# Changing a nanobody against cytidine deaminase

How does a binder hold a surface that mixes charges, nonpolar side chains and exposed backbone? This site on cytidine deaminase sets a charged N-terminal helix beside the edge of a strand, and any polar group buried there must trade water for a new partner.

The target: MDNIELLRLAEDARQHSYAPYSGFRVGAALLTKSGKVYTGCNIECASLGGTNCAERTAIFKAISEGDKDIYKIAIASDNSENNEQTYPCGICRQVIIEFGSDIKIITGYTKGEVFEHSIKDLLPNYFSGNDLK

The starting nanobody: EVQLVESGGGLVQAGGSLRLSCAASGFTSSIPHYTWYRQAPGKEREWVAAIDSYGETRYADSVKGRFTISRDNSKNTVYLQMNSLKPEDTAVYYCNVLSRLRPHVYQLYWGQGTQVTVSS

Computed backbone of the complex, before any changes:
């Protein structure tokens, strides 16, 4: 699967967003090494600490199904169409890197430019399980 | 049982043409994405071309202008028309299909491959 097709799945996943408070739709598509794709969207809660981002929605689905070897995550938002890249927030960066420092992050827009990042470049010197020992 | 069967490979002289087909069967839903890959001996598998459910096509730079991907949704079949073939196009060509298993979950499937050999 190429990066543009994965990003298209992320773009399409936005249509299921529950964002009554921000009006800002985000979609994510997560490719595992087993060859599965899990999509997710942002799900807001009036208690803002209960809000769940698109990438965590996809991650939690894959992990809860026992599919833990994450290869790539594509992220798209309503702002992607304005030549803006949608990066994961700091919390989501930490959650992503928990499952691998070599995970690729795909951003951009399928009708524009598509970019690839490494999660470890987005979160250098990250806190890990080794720091808890 | 899900099956992908590639056909249309063979031996052809440089400058010649081949049309590859990949017939998909056993899928319970429409196929949103088809991809062709190829793998030459001793090399990594290389992305070649893709077509999505909207009919939008994309090509690797090495094949642009020479190869054309198309799909027939009534037959669940994707085609790769390969023109102006070069010895560098010699490889096993694989069909790859993305299929929806359930809402928000998809699976990639691979065919067995078809050999394309381009002689000088």
């Amino acid at each position: 699967m190429d990066n543009i097709e994965l990003l298209r799945l992320a773009e399409d996943a936005r249509q299921h967003s529950y964002a009554p408070y921000s009006g800002f739709r985000v979609g994510a598509a997560l490719l595992t090494k087993s060859g599965k794709v899990y999509t997710g969207c942002n799900i807001e809660c009036a208690s803002l600490g209960g809000t769940n981002c698109a990438e965590r929605t996809a991650i939690f689905k894959a992990i809860s199904e026992g599919d833990k070897d994450i290869y790539k995550i594509a992220i798209a938002s309503d702002n992607s169409e304005n030549n803006e890249q949608t990066y994961p927030c700091g919390i989501c960066r930490q959650v992503i890197i928990e499952f691998g420092s070599d995970i690729k992050i795909i951003t951009g827009y399928t009708k524009g430019e598509v970019f690839e990042h490494s999660i470890k470049d987005l979160l250098p010197n990250y806190f890990s399980g080794n720091d808890l020992k | 049982e899900v099956q992908l069967v590639e056909s249309g490979g063979g031996l052809v002289q440089a400058g010649g043409s081949l049309r590859l087909s990949c017939a998909a069967s056993g899928f319970t839903s429409s196929i949103p994405h088809y991809t062709w890959y190829r793998q030459a001996p001793g090399k990594e598998r290389e992305w070649v071309a893709a077509i999505d459910s909207y009919g939008e096509t994309r090509y690797a730079d090495s094949v642009k202008g020479r190869f054309t991907i198309s799909r027939d949704n009534s037959k669940n079949t994707v085609y790769l028309q390969m023109n102006s073939l070069k010895p560098e196009d010699t490889a096993v060509y694989y069909c790859n299909v993305l299929s929806r298993l359930r809402p928000h979950v998809y699976q990639l499937y691979w065919g067995q491959g078809t050999q394309v050999t381009v002689s000088s």

Numbering runs sequentially along each chain, without an antibody scheme. All structures and shifts in binding here are predictions, not measurements. Each step makes one change to the reference, the best design so far.

## Serine 53 to aspartate

Does an added negative charge matter at CDR2's Ser53, which has no lasting contact with the target?

Result: By the model, the variant is more likely to bind, and it becomes the reference. Asp53 forms no lasting contact either, so the contacts leave the gain unexplained.

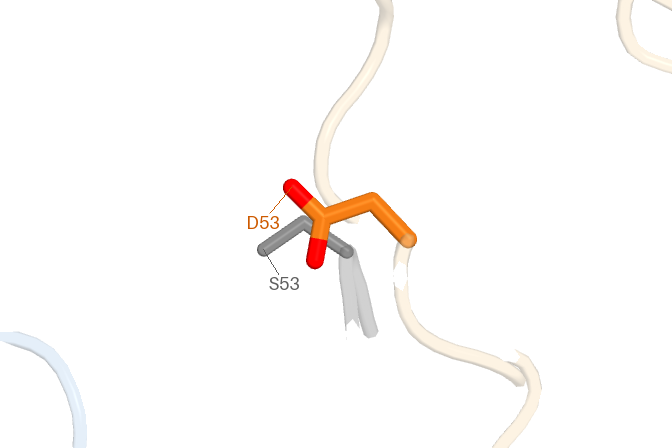
Serine 53 to aspartate, with the old side chain gray and the new one orange; target residues, blue in these close-ups, are too distant to appear. Each close-up shows one of several predicted models, with close polar atoms joined by dashes; the discussion ignores those that don't recur across predictions.

## Leucine 108 to phenylalanine

CDR3's Leu108 rests against the target's Met1 and Gly35 and pairs backbones with Gly35. What does an aromatic ring do here?

Result: Binding is far less likely, by the model. No reliable pose emerges, perhaps because a broad, rigid ring fits poorly where leucine sits.

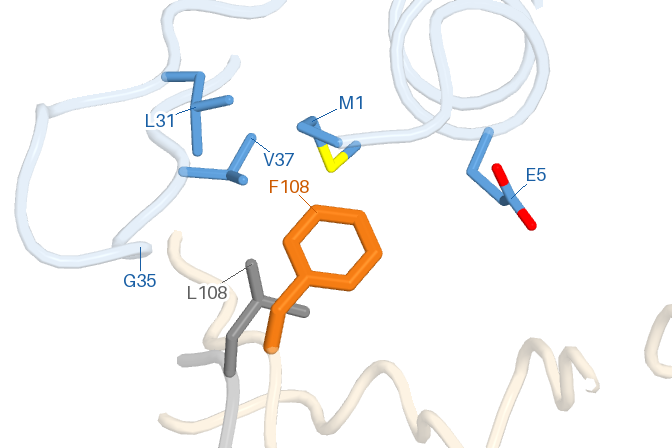
Leucine 108 to phenylalanine, near the target's Met1, Leu31, Gly35 and Val37.

## Arginine 58 to aspartate

Arg58 in CDR2 forms salt bridges with the target's Asp2 and Glu5 and leans on Ile4. What follows from reversing its charge?

Result: The model finds this variant much less likely to bind and cannot place it confidently. Aspartate would face acids, probably turning attraction into repulsion.

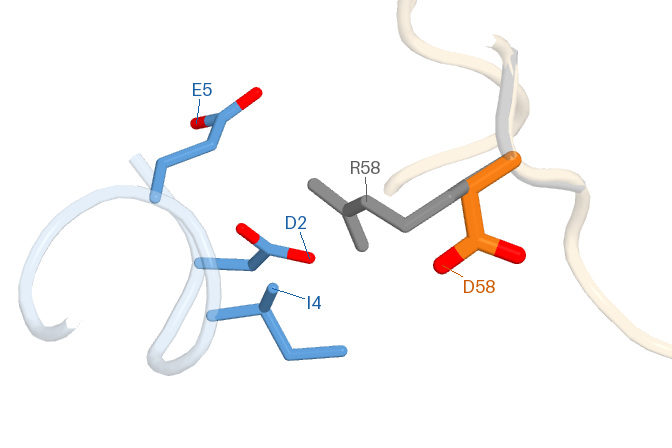
Arginine 58 to aspartate, overlaid on the reference pose beside the target's Asp2, Ile4 and Glu5.

## Proline 32 to valine

Pro32 in CDR1 makes no persistent target contact. What happens when valine replaces it?

Result: The design is more likely to bind, by the model, and the new reference carries Val32 with Asp53. Valine has no persistent contact either. Removing proline's ring may let the loop settle differently, but that is conjecture.

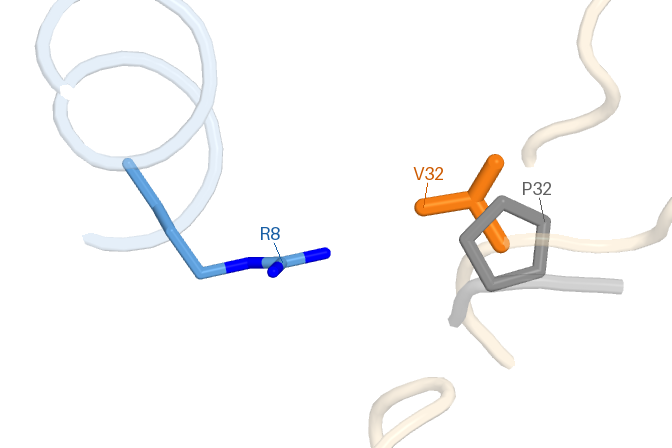
Proline 32 to valine, with the target's Arg8.

## Histidine 104 to glutamate

CDR3's His104 lies against the target's His16 and hydrogen-bonds to Thr39 through both side chain and backbone. How does glutamate compare?

Result: Predicted binding is about level, so His104 stays. Glutamate keeps the bonds to Thr39 and adds one to His16, while the binder's Thr35 loses its bond to Glu5 and its Val105 leaves Lys36. These may offset each other.

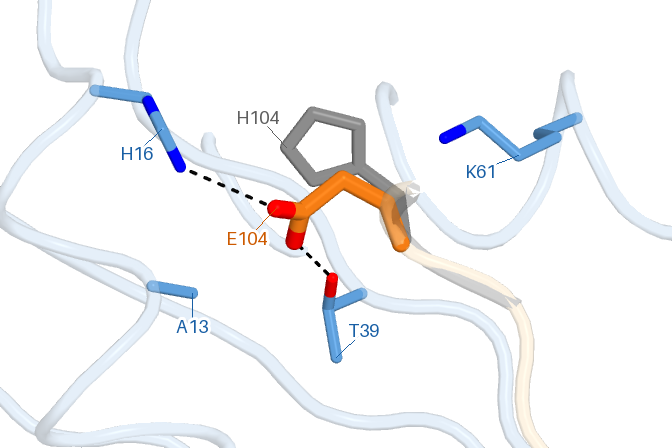
Histidine 104 to glutamate, near the target's His16, Thr39 and Lys61.

## Glutamine 107 to glutamate

Gln107 in CDR3 hydrogen-bonds to the backbone of the target's Ser34 and Gly35. What if its amide becomes an acid?

Result: The variant is about as likely to bind, by the model, and is not kept. Glu107 gives up those bonds and lies against Lys36, which the binder's Val105 no longer touches. The bonds appear replaceable.

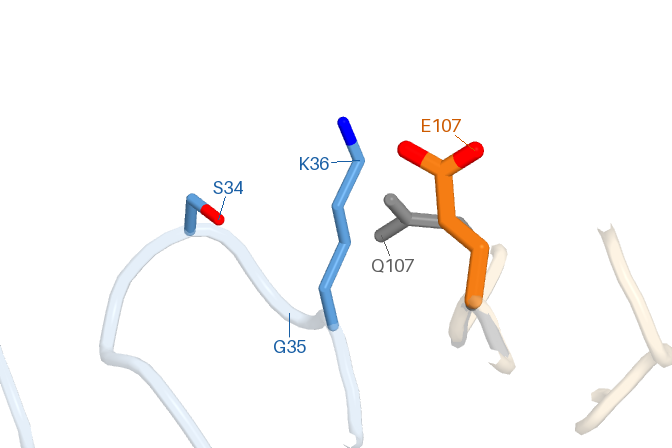
Glutamine 107 to glutamate, beside the target's Ser34, Gly35 and Lys36.

## Leucine 108 to aspartate

What does a short, acidic side chain do in place of Leu108, against the target's Met1 and Gly35?

Result: The modelled chance of binding drops sharply, with no dependable pose. Aspartate probably sacrifices nonpolar packing and puts a charge where it has no partner.

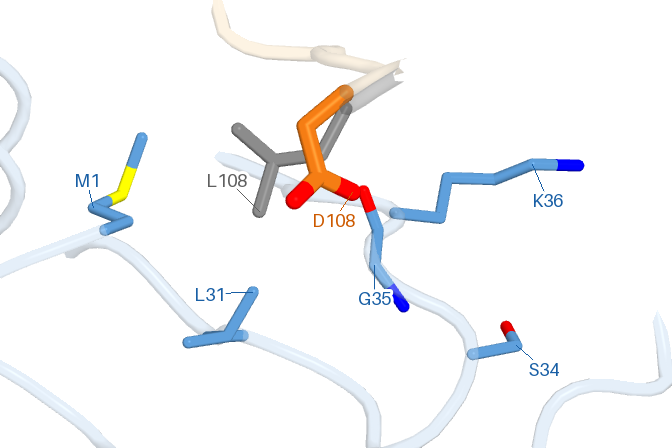
Leucine 108 to aspartate, overlaid on the reference pose near the target's Met1, Leu31 and Gly35.

## Glutamine 107 to tryptophan

Gln107 bonds to the backbone of the target's Ser34 and Gly35. How does a large ring system fare there?

Result: By the model, it is far less likely to bind. Trp107 lies on Lys36, and the binder's Arg58 loses its salt bridge to Glu5. Glutamate also dropped the backbone bonds, without penalty, so bulk is the likelier cause.

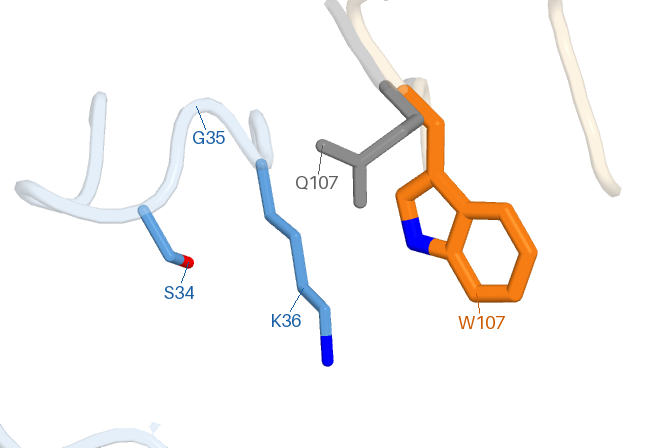
Glutamine 107 to tryptophan, beside the target's Ser34, Gly35 and Lys36.

## Leucine 98 to glutamate

CDR3's Leu98 sits against the target's Met1. What comes of an acid at this position?

Result: Binding becomes much less likely in the model, which finds no trustworthy pose. A carboxylate is presumably a poor neighbor for methionine's nonpolar side chain.

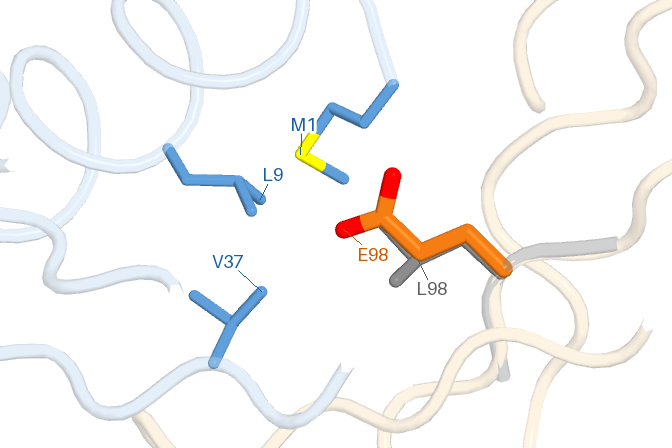
Leucine 98 to glutamate, overlaid on the reference pose near the target's Met1, Leu9 and Val37.

## Aspartate 52 to phenylalanine

Asp52 in CDR2 only grazes the target's Arg8. How does phenylalanine compare?

Result: The variant is less likely to bind, by the model. Phe52 lies against Glu5 and Arg8, the binder's His33 bonds to Glu5, and its Arg58 bonds to the backbone of the target's Thr110. However, Arg58 loses its salt bridges with Asp2 and Glu5, which probably outweighs the additions.

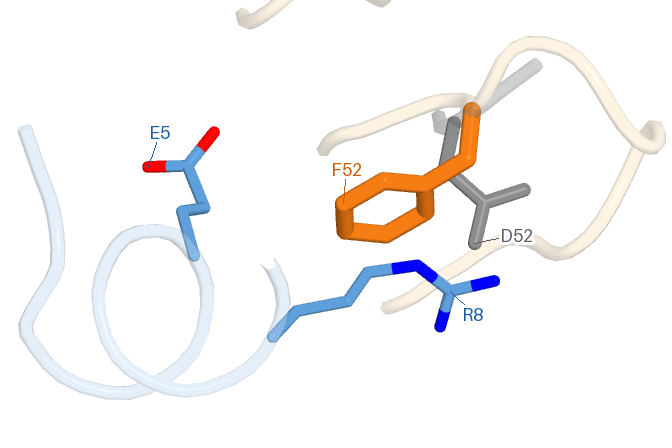
Aspartate 52 to phenylalanine, with the target's Glu5 and Arg8.

## Leucine 108 to lysine

Lysine is long, flexible and positively charged. What does it do in Leu108's place against the target's Met1 and Gly35?

Result: The model rates it far less likely to bind and gives no convincing pose. With phenylalanine and aspartate also disfavored, this spot seems to need both leucine's shape and its nonpolar character.

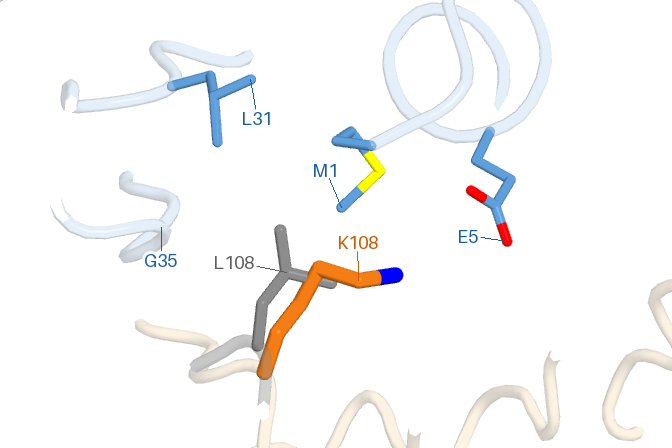
Leucine 108 to lysine, near the target's Met1, Glu5, Leu31 and Gly35.

## Leucine 101 to serine

CDR3's Leu101 just brushes the target's Lys36. Does a small, polar serine make a difference?

Result: The design is less likely to bind, by the model. Ser101 holds no contact, and the binder's Gln107 loses its bond to Ser34. That bond seemed replaceable earlier, so leucine may instead help shape the loop.

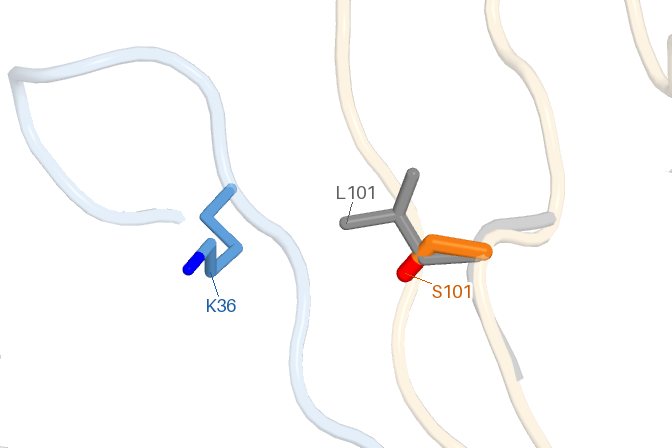
Leucine 101 to serine, with the target's Lys36.

## Tyrosine 106 to phenylalanine

Tyr106 in CDR3 covers the target's Leu9, Val37 and Thr39 and pairs backbones with Val37. What does removing its hydroxyl do?

Result: The predicted likelihood of binding hardly moves, and Tyr106 remains. Phenylalanine makes the same contacts, suggesting that the ring and backbone do the work.

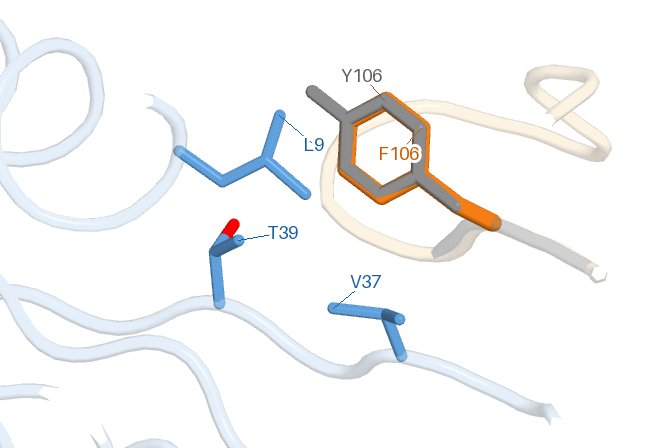
Tyrosine 106 to phenylalanine, against the target's Leu9, Val37 and Thr39.

## Histidine 33 to serine

In the reference, CDR1's His33 hydrogen-bonds to the target's Arg8. What happens with the smaller serine?

Result: By the model, the variant is more likely to bind, so Ser33 joins the reference. Serine bonds to Glu5, although the binder's Thr35 and Arg58 lose their links to that acid. A small hydroxyl may suit Glu5 while leaving Arg8 room for other partners.

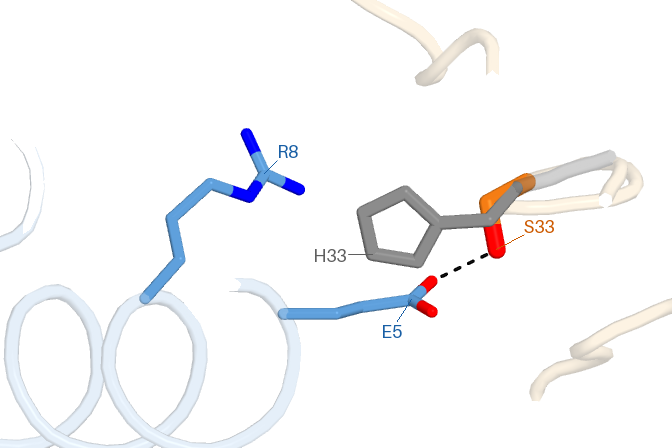
Histidine 33 to serine, with the target's Glu5 and Arg8.

## Serine 99 to glycine

CDR3's Ser99 has no regular contact with the target. What does flexible glycine do here?

Result: The model sees binding as about equally likely, and Ser99 stays. Glycine makes no regular contact either, so this side chain seems to matter little.

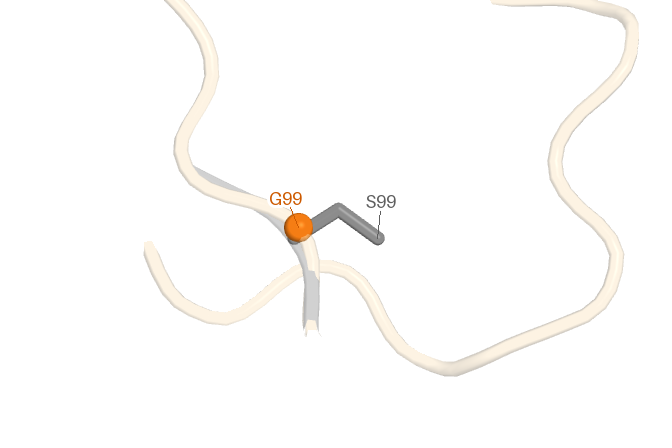
Serine 99 to glycine, with no target residue near enough to draw.

## Leucine 98 to asparagine

Asparagine is polar but uncharged. How does it serve in place of Leu98, against the target's Met1?

Result: It is less likely to bind, by the model. Asn98 still touches Met1 and adds a hydrogen bond to Glu5, while the binder's Gln107 loses its bond to Ser34. As with glutamate, polarity seems a poor exchange for leucine's packing.

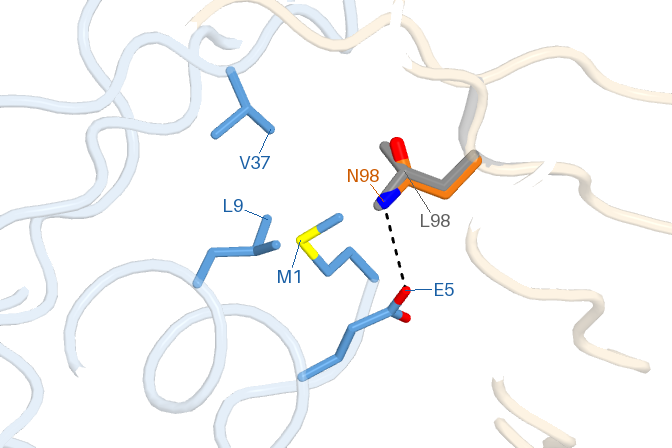
Leucine 98 to asparagine, near the target's Met1, Glu5, Leu9 and Val37.

## Serine 33 to arginine

The binder's Ser33 hydrogen-bonds to the target's Glu5. What does a long, positive side chain do there?

Result: Modelled binding is far less likely. Arg33 touches Glu5 without a salt bridge. The binder's Thr35 and Trp47 gain bonds to Glu5, and its Tyr37 to the backbone of Asp2, but its Asp52 loses a salt bridge with Arg8. Arginine probably crowds and repels Arg8.

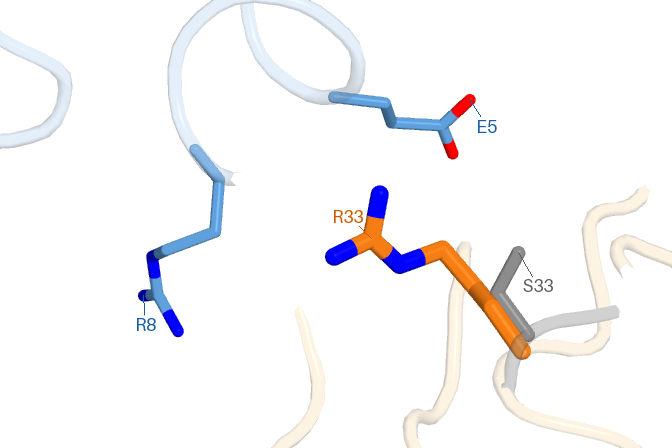
Serine 33 to arginine, with the target's Glu5 and Arg8.

## Tyrosine 54 to arginine

CDR2's Tyr54 rests on the target's Arg8. How does arginine compare?

Result: The variant is no more or less likely to bind, by the model, and is set aside. Arg54 forms a salt bridge with Asp12 but sits close to Arg8, so attraction and repulsion may cancel.

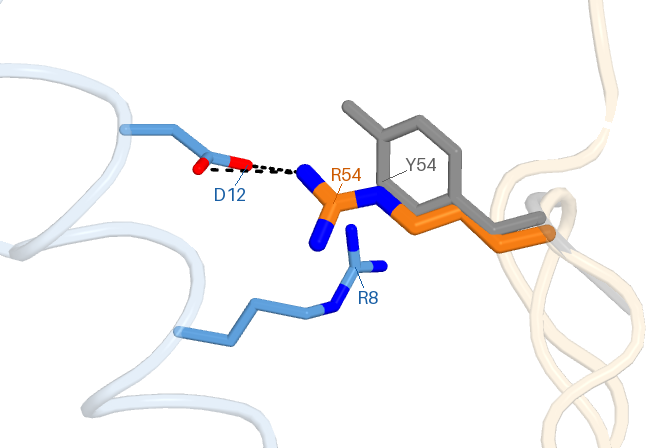
Tyrosine 54 to arginine, with the target's Arg8 and Asp12.

## What this target wants

The best design combines Val32, Ser33 and Asp53. It is far more likely to bind than the start, by the model, and its predicted interface is confident.

Its sequence: EVQLVESGGGLVQAGGSLRLSCAASGFTSSIVSYTWYRQAPGKEREWVAAIDDYGETRYADSVKGRFTISRDNSKNTVYLQMNSLKPEDTAVYYCNVLSRLRPHVYQLYWGQGTQVTVSS

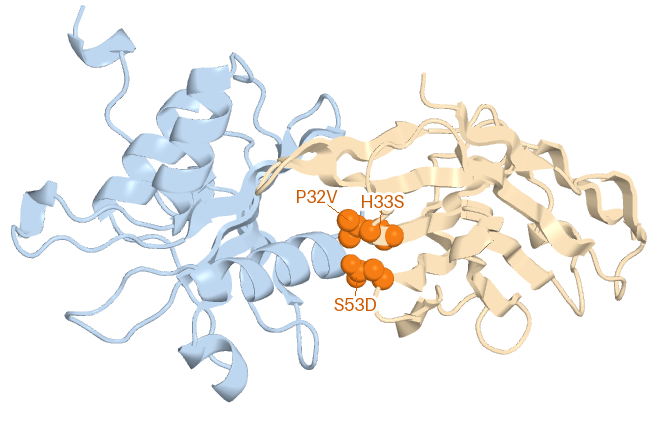
The final complex, with the target pale blue, the binder pale orange and the changed side chains as orange spheres.

Along the target's strand, the predictions favor backbone pairing from binder positions 104, 106 and 108 to Thr39, Val37 and Gly35. They favor leucine at 98 and 108 against Met1, an aromatic ring at 106, and keeping Leu101. Position 104 accepts histidine or glutamate, and 107 glutamine or glutamate.

At the helix, they favor matched charges: the binder's Arg58 meets Asp2, and its Asp52 and Asp53 both form salt bridges with Arg8 in the final design. A small hydroxyl at 33 suits Glu5, and valine is preferred to proline at 32.

The predictions argue against polar side chains at 98, charge or a ring at 108, an acid at 58, and bulky replacements at 33, 52 or 107, even when these bring new contacts.